Engineer: The target is an AlpA family transcriptional regulator from Bradyrhizobium. Its site mixes greasy helix and strand surfaces with hydroxyl groups, exposed backbone and basic side chains, so a binder has to cover hydrophobic patches without stranding polar groups. We start from a nanobody, numbered sequentially along its chain and not by an antibody scheme.

Target sequence: MSIVFLRLPAVKERTGLKETTIYKGIAERTFPPSIPLTERCVGWREDQIVAWCEAKAEGRAIRFDAPAPAKRKRLRA

Starting nanobody: QVQLVESGGALVQPGGSLRLSCAASGFISNVRYMRWYRQAPGKEREWVAGMDYVIDPKSYEDSVKGRFTISRDDARNTVYLQMNSLKPEDTAVYYCNVEGSREYWGQGTQVTVSS

Predicted starting complex, target first:
Amino acid sequence: MSIVFLRLPAVKERTGLKETTIYKGIAERTFPPSIPLTERCVGWREDQIVAWCEAKAEGRAIRFDAPAPAKRKRLRA
Amino acid sequence: QVQLVESGGALVQPGGSLRLSCAASGFISNVRYMRWYRQAPGKEREWVAGMDYVIDPKSYEDSVKGRFTISRDDARNTVYLQMNSLKPEDTAVYYCNVEGSREYWGQGTQVTVSS
Repeated sequence: MSIVFLRLPAVKERTGLKETTIYKGIAERTFPPSIPLTERCVGWREDQIVAWCEAKAEGRAIRFDAPAPAKRKRLRA
Repeated sequence: QVQLVESGGALVQPGGSLRLSCAASGFISNVRYMRWYRQAPGKEREWVAGMDYVIDPKSYEDSVKGRFTISRDDARNTVYLQMNSLKPEDTAVYYCNVEGSREYWGQGTQVTVSS
């Protein structure tokens, strides 16, 4: 099975959500987090977006894991 | 142990401005999200603003959009929340949240908007 990544415009189109609602959901663990693809590019796994849409259509609660960290970036003291 | 320390909370008049700061006391690996939340007395904590460290999109709760700005200073290891046109409804304890390999919370700083 292949993994497909969606960019933010496609995520908004598929879900009908505003960007702010998407990022609020990520913070609350009720929307799938993005995955860093490059230093300046993120994507959402299509299968996780589908799972979110299915849960909403069925009236089920769904939760998602913590977002994938940015491997090359660190916050220093 | 890494700690987040918020500062800059104060009593201000309606229409005033305030800048909150959040500094990390140590190393946080693989940072992805930096966020601000707030909690007014008797209410649940609510998300206010956030930024994705990788692509720098900033997002805001509708009630603060256009008035608040989240930003960062990597040299100072600090996250900011610039709050303009403050209203009494903005009165709350404001919390800094940083998410990377682990999730970190500050202890909060009180903002009171009152004449």

Analyst: All structures and binding effects here are calculated, and only experiments could confirm them. Each candidate is compared with the reference, the best design so far.

Engineer: What happens when the binder's arginine 32 goes to histidine in CDR1, along with isoleucine 55 to glycine in CDR2?

Analyst: Computed binding goes down. Arg32 hydrogen-bonds to the target's Ser34 and Ala68 backbone, while Ile55 rests against target Arg40, Cys41 and Val42. The candidate has no reliable pose, and the two edits cannot be judged separately.

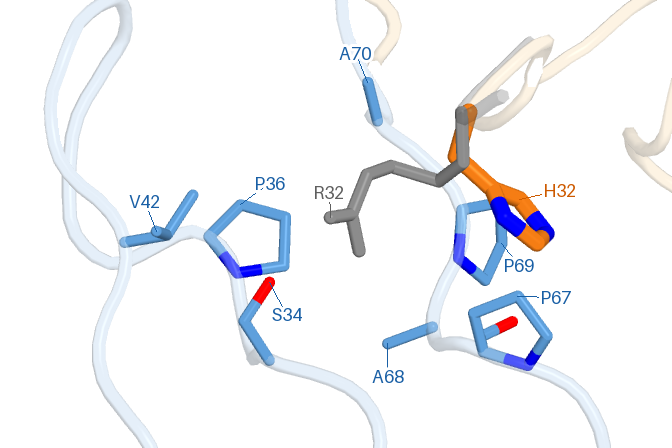
Arginine 32 to histidine, overlaid on the earlier pose near target Ser34, Pro36 and Ala68, with the old side chain gray, the new one orange and target residues blue. Dashes in these pictures mark polar contacts in a single prediction; a bond that most other predictions lack is treated as absent in the text.

Engineer: Take arginine 35 to serine in CDR1, with tyrosine 53 to tryptophan in CDR2.

Analyst: This pair ranks worse. In the reference, Arg35 lies against the target's helical Ala27, and Tyr53 against target Lys73. The candidate cannot be placed with confidence, and either edit could be responsible.

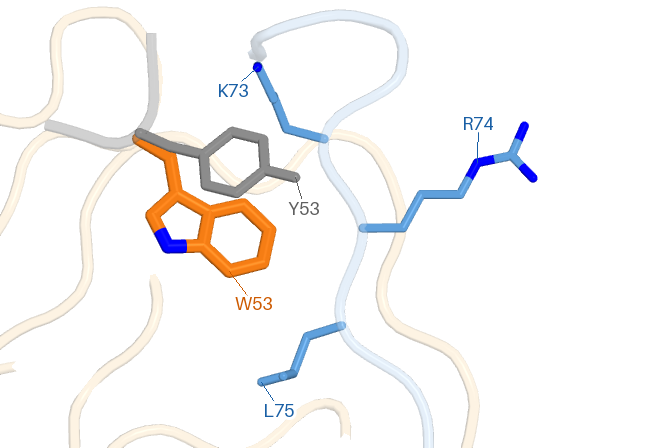
Tyrosine 53 to tryptophan, with target Lys73, Arg74 and Leu75.

Engineer: And isoleucine 55 to tryptophan?

Analyst: It is predicted to be tolerated, with no gain. Tryptophan keeps the contact with target Val42 but loses Arg40 and Cys41. A large hydrophobic group apparently fits, without its extra bulk finding more to cover. Ile55 stays.

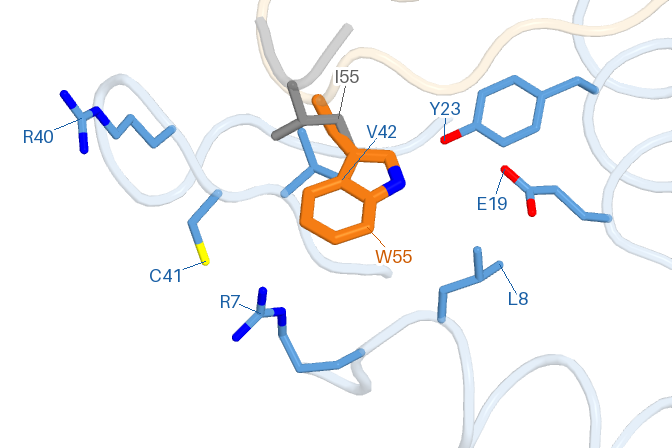
Isoleucine 55 to tryptophan, with target Leu8, Arg40, Cys41 and Val42.

Engineer: What about valine 98 to lysine in CDR3?

Analyst: The ranking is essentially unchanged. Val98 only grazes target Leu75, and lysine finds no lasting partner, so there seems little at stake here. The reference keeps valine.

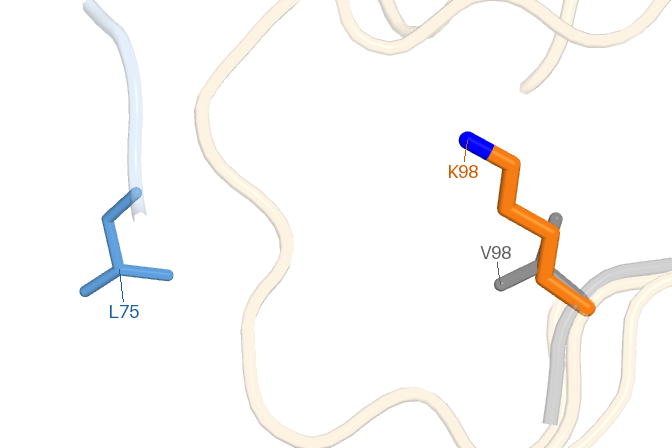
Valine 98 to lysine, with target Leu75.

Engineer: In CDR2, how does valine 54 to tyrosine fare?

Analyst: It ranks about level and is not adopted. Val54 sits against Pro36 and Val42 in the target's strands. The pose with tyrosine is uncertain, so the tie doesn't show that a ring fits there.

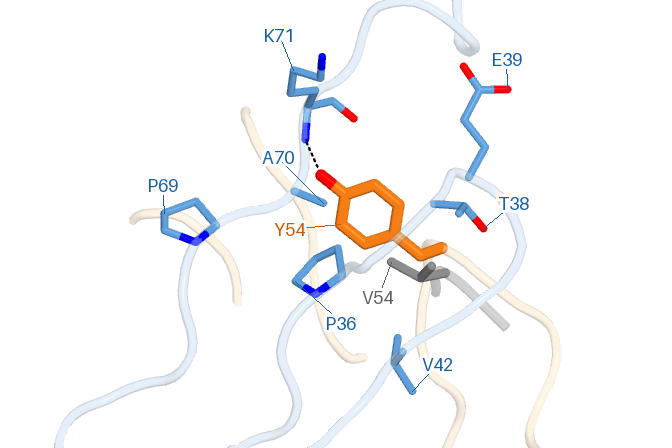
Valine 54 to tyrosine, with target Pro36, Thr38 and Val42.

Engineer: Does glycine 26 to histidine in CDR1 make a difference?

Analyst: Computed binding holds steady. Gly26 skims the target's tail at Leu75, Arg76 and Ala77, and histidine just brushes Arg76. The position looks peripheral, and glycine remains.

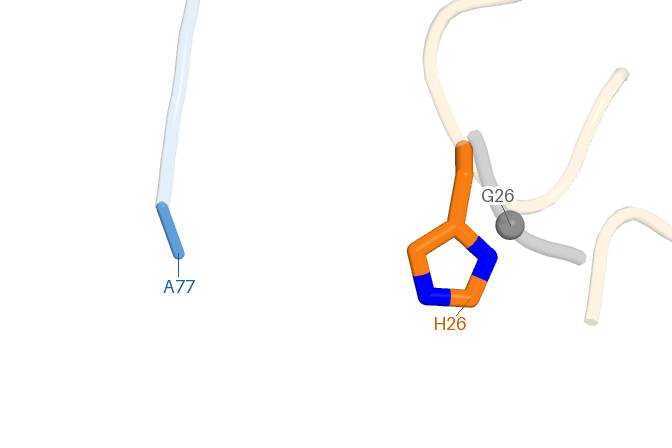
Glycine 26 to histidine, with target Ala77.

Engineer: What follows from glutamate 99 to tyrosine in CDR3?

Analyst: That is predicted to weaken binding. Glu99 forms a salt bridge with target Arg29 and touches Pro67. No dependable pose emerges with tyrosine, plausibly because a neutral ring cannot balance the arginine's charge.

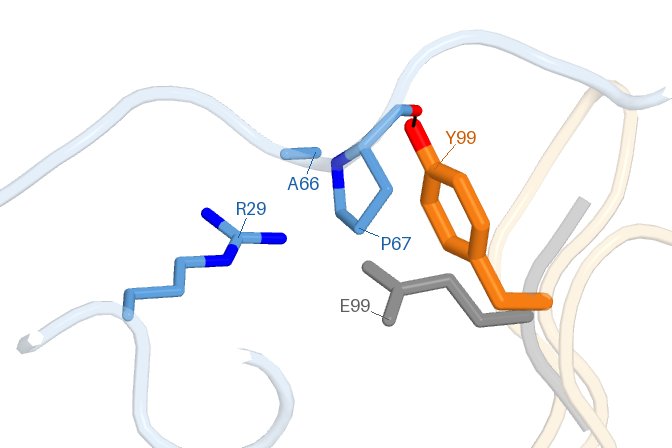
Glutamate 99 to tyrosine, with target Arg29, Ala66 and Pro67.

Engineer: And valine 54 to isoleucine?

Analyst: Computed binding goes up, and this becomes the reference. Isoleucine keeps valine's contacts with target Pro36 and Val42 and also reaches Arg40 and Cys41. The added carbon probably fills space along the strands while preserving the branched shape.

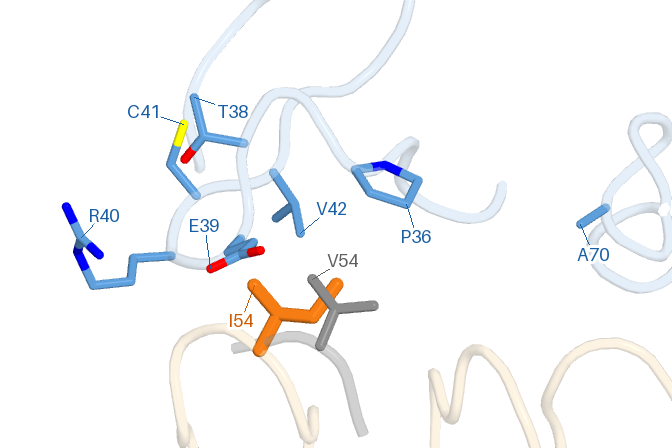
Valine 54 to isoleucine, with target Pro36, Arg40, Cys41 and Val42.

Engineer: What does arginine 32 to serine do?

Analyst: The calculation favors it, so Ser32 joins Ile54 in the reference. Arginine's hydrogen bonds to target Ser34 disappear, and serine hardly reaches Pro36. Elsewhere, the binder's Ile55 gains contact with target Leu8. Removing a long, charged side chain may let the neighboring loop settle better, though that is an inference. A residue can make hydrogen bonds and still be worth replacing.

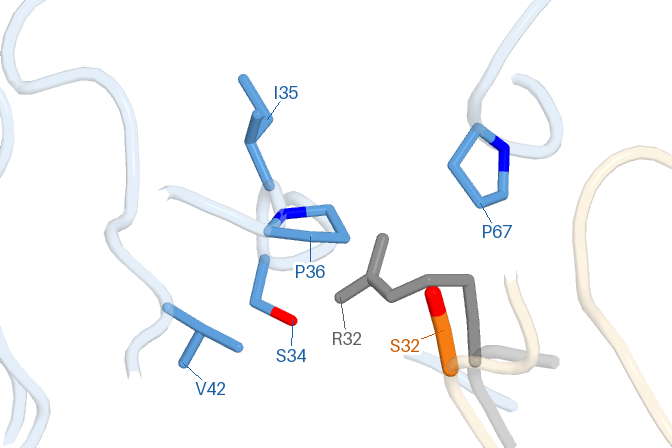
Arginine 32 to serine, with target Ser34, Ile35 and Pro36.

Engineer: Nearby in CDR1, how about asparagine 30 to threonine?

Analyst: It is neutral in the calculation. Asn30 touches the target in the starting design, but by this stage neither it nor threonine holds a persistent contact. Asparagine stays.

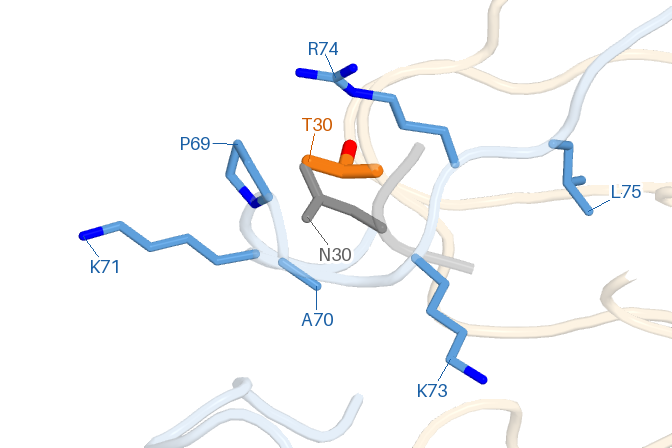
Asparagine 30 to threonine, with target Pro69, Lys73 and Leu75.

Engineer: Consider aspartate 52 to glutamate with proline 57 to leucine, both in CDR2.

Analyst: Together they are predicted to strengthen binding, and both enter the reference. Glu52 keeps aspartate's hydrogen bond and contact with target Tyr23, and extends to bond with Ser34 and touch Val42. Leu57 covers Tyr23, as proline does, and adds target Glu19. The binder's Tyr60 backbone gains a hydrogen bond to target Thr20, while binder Ile55 loses Leu8 and binder Ser59 loses Thr20. Longer reach may help, but neither edit can take the credit alone.

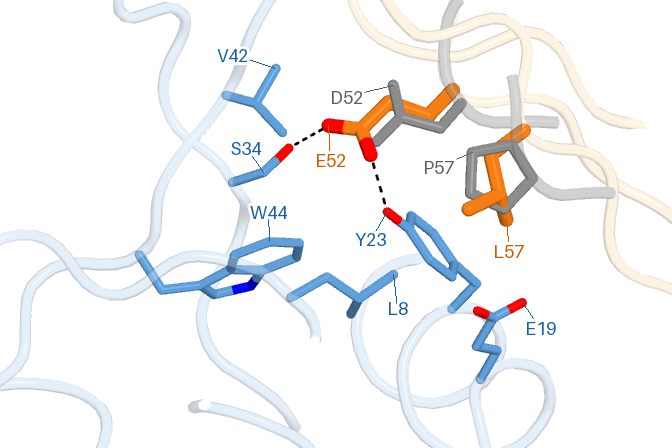
Aspartate 52 to glutamate and proline 57 to leucine, with target Glu19, Tyr23, Ser34 and Val42.

Engineer: What about arginine 35 to valine combined with isoleucine 55 to valine?

Analyst: Computed binding falls sharply. The reference has Arg35 against target Ala27 and Ile55 against target Val42. Both side chains get shorter and no trustworthy pose results, but this pair alone cannot say which matters more.

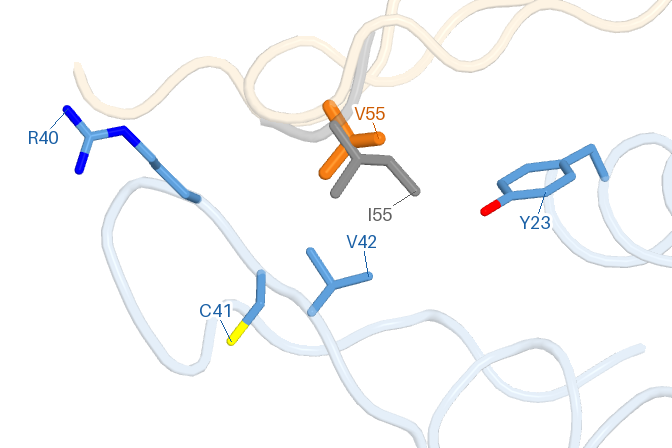
Isoleucine 55 to valine, overlaid on the earlier pose near target Tyr23, Cys41 and Val42.

Engineer: And tyrosine 33 to asparagine in CDR1, together with glutamate 99 to tyrosine?

Analyst: That ranks far worse, with the binding arrangement unresolved. Tyr33 lies against the target's Tyr23 and Ile26 and hydrogen-bonds to both the side chain and backbone of Ser34. Glu99 supplies the salt bridge to target Arg29. Replacing that glutamate is already unfavorable in the starting design, so asparagine's share is unclear.

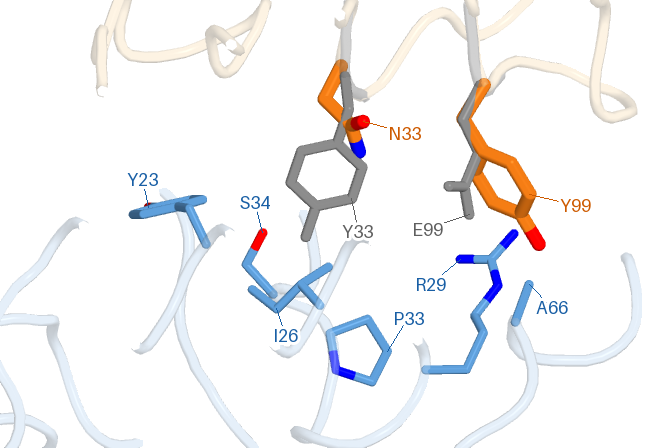
Tyrosine 33 to asparagine and glutamate 99 to tyrosine, overlaid on the earlier pose near target Tyr23, Ile26, Arg29 and Ser34.

Engineer: How does arginine 35 to valine do by itself?

Analyst: It is predicted to be severely damaging, and the pose is again uncertain. This edit is therefore enough for a large loss like that of the double valine candidate. Arg35 sits near target Arg29, a like charge, yet removing that apparent repulsion brings no benefit. Perhaps its long side chain is needed to reach target Ala27.

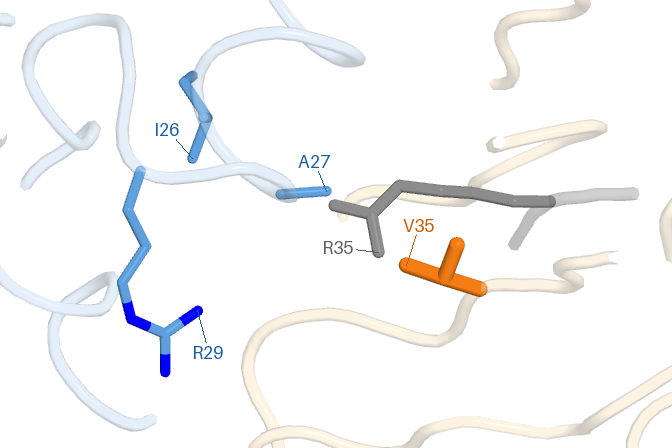
Arginine 35 to valine, with target Ile26, Ala27 and Arg29.

Engineer: And isoleucine 55 to valine by itself?

Analyst: It ranks worse, though less dramatically. Valine still touches target Val42 and even adds Cys41, so the contacts don't explain the loss. Given the earlier tie with tryptophan, this position may accept extra hydrophobic volume more readily than less.

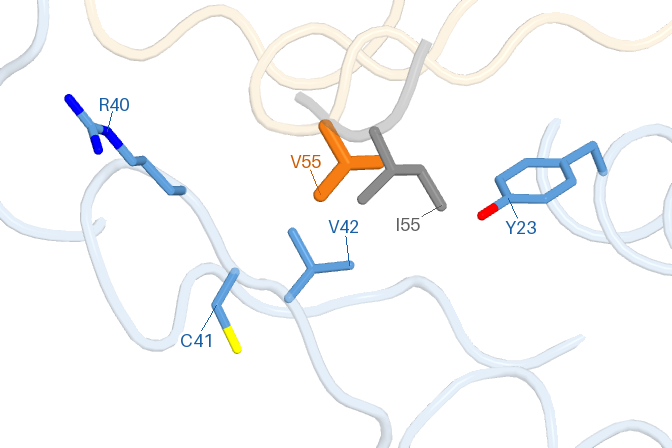
Isoleucine 55 to valine, with target Arg40, Cys41 and Val42.

Engineer: What comes of glutamate 52 to threonine?

Analyst: The calculation strongly disfavors it. Glu52 hydrogen-bonds to target Tyr23 and Ser34, and threonine yields no convincing pose. Both aspartate and glutamate bond to Tyr23, which suggests that its hydroxyl suits a carboxylate that short, neutral threonine cannot replace.

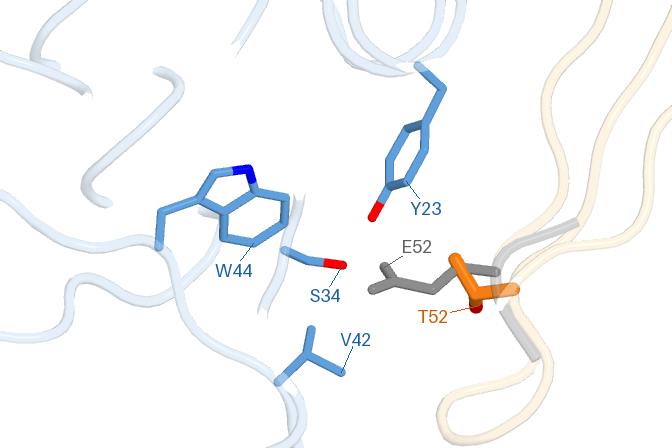
Glutamate 52 to threonine, overlaid on the earlier pose near target Tyr23, Ser34 and Val42.

Engineer: What if the charge is reversed, with arginine 35 to glutamate?

Analyst: Computed binding drops steeply. On paper glutamate could pair with target Arg29, but no reliable complex appears. Every replacement here, including serine in a paired edit, ranks below arginine. Its length or its support of neighboring binder residues may outweigh the nearby like charge, though the contacts don't settle this.

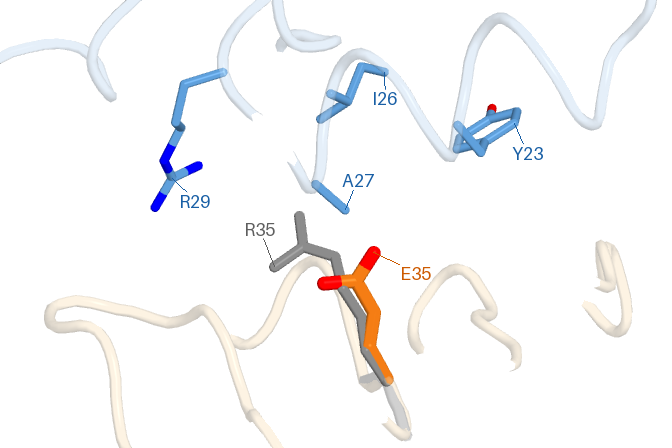
Arginine 35 to glutamate, overlaid on the earlier pose near target Ala27 and Arg29.

Engineer: And tyrosine 33 to isoleucine?

Analyst: It is predicted to weaken binding greatly, leaving the pose in doubt. Isoleucine is hydrophobic but has neither the ring that meets target Tyr23 and Ile26 nor a hydroxyl for Ser34. Alongside the asparagine candidate, this suggests that the position needs aromatic surface and hydrogen bonding together.

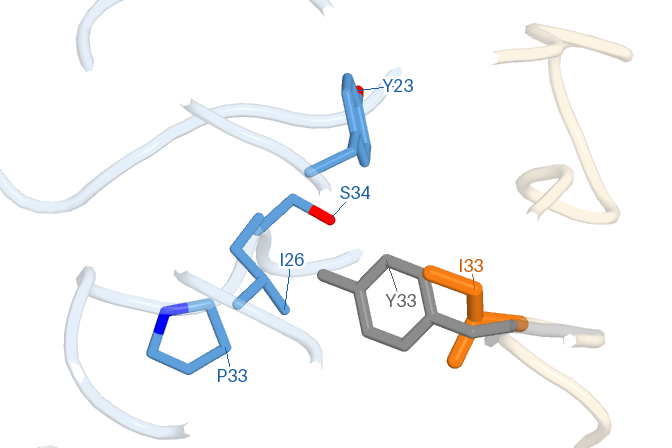
Tyrosine 33 to isoleucine, overlaid on the earlier pose near target Tyr23, Ile26 and Ser34.

Engineer: How about glutamate 52 to aspartate, isoleucine 55 to leucine and leucine 57 to valine, all at once?

Analyst: The combination is predicted to be advantageous and becomes the reference. Leu55 keeps target Val42 and reaches Leu8. Asp52 retains the hydrogen bond to target Tyr23 but gives up Ser34 and Val42, and Val57 stays against Tyr23 while losing Glu19. The binder's Tyr60 also loses its backbone bond to target Thr20. Leucine's different branching may improve the hydrophobic fit enough to offset those losses, but no edit is isolated.

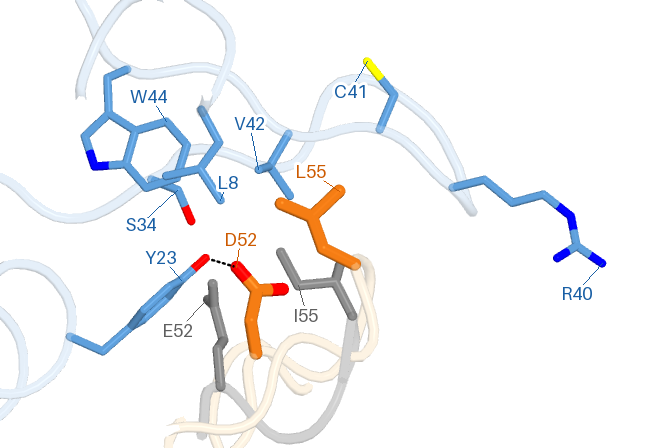
Glutamate 52 to aspartate and isoleucine 55 to leucine, with target Leu8, Tyr23, Ser34 and Val42.

Engineer: Which design comes out best overall?

Analyst: That last candidate, which ranks far above the start and has a confidently modelled interface. It carries arginine 32 to serine, valine 54 to isoleucine, isoleucine 55 to leucine and proline 57 to valine, with position 52 back at aspartate.

Final nanobody: QVQLVESGGALVQPGGSLRLSCAASGFISNVSYMRWYRQAPGKEREWVAGMDYILDVKSYEDSVKGRFTISRDDARNTVYLQMNSLKPEDTAVYYCNVEGSREYWGQGTQVTVSS

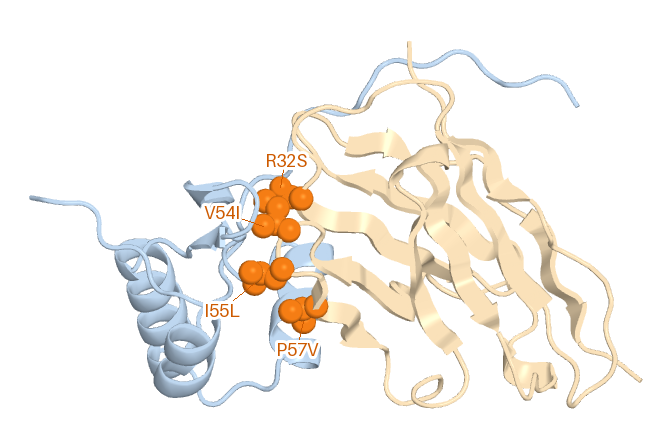
The final complex, with the target pale blue, the binder pale orange and side chains that differ from the start as orange spheres.

Engineer: So what does this target want from a binder?

Analyst: The predictions favor a mixed grip around the target's Tyr23: a binder tyrosine at 33 that also meets Ile26 and Ser34, a carboxylate at 52, and a nonpolar side chain at 57. Toward the strands, they favor isoleucine at 54 over Pro36 and Val42, and a leucine-sized hydrophobe at 55 between Val42 and Leu8. They also favor arginine at 35 against target Ala27, glutamate at 99 paired with target Arg29, and a small serine at 32.

Other modelled contacts are untested by edits. Binder Trp47 covers the target helix, Glu61 pairs with target Lys24, and Glu103 pairs with target Arg29 while bonding to the backbone of Ala68 and Ala70. The edits at binder positions 26, 30 and 98 make little difference.

The calculation argues against replacing the binder's Tyr33 or Arg35, removing the acid at 52 or 99, or shrinking position 55 to valine. A nearby like charge is not reason enough to change a residue, and added contacts do not guarantee better predicted binding.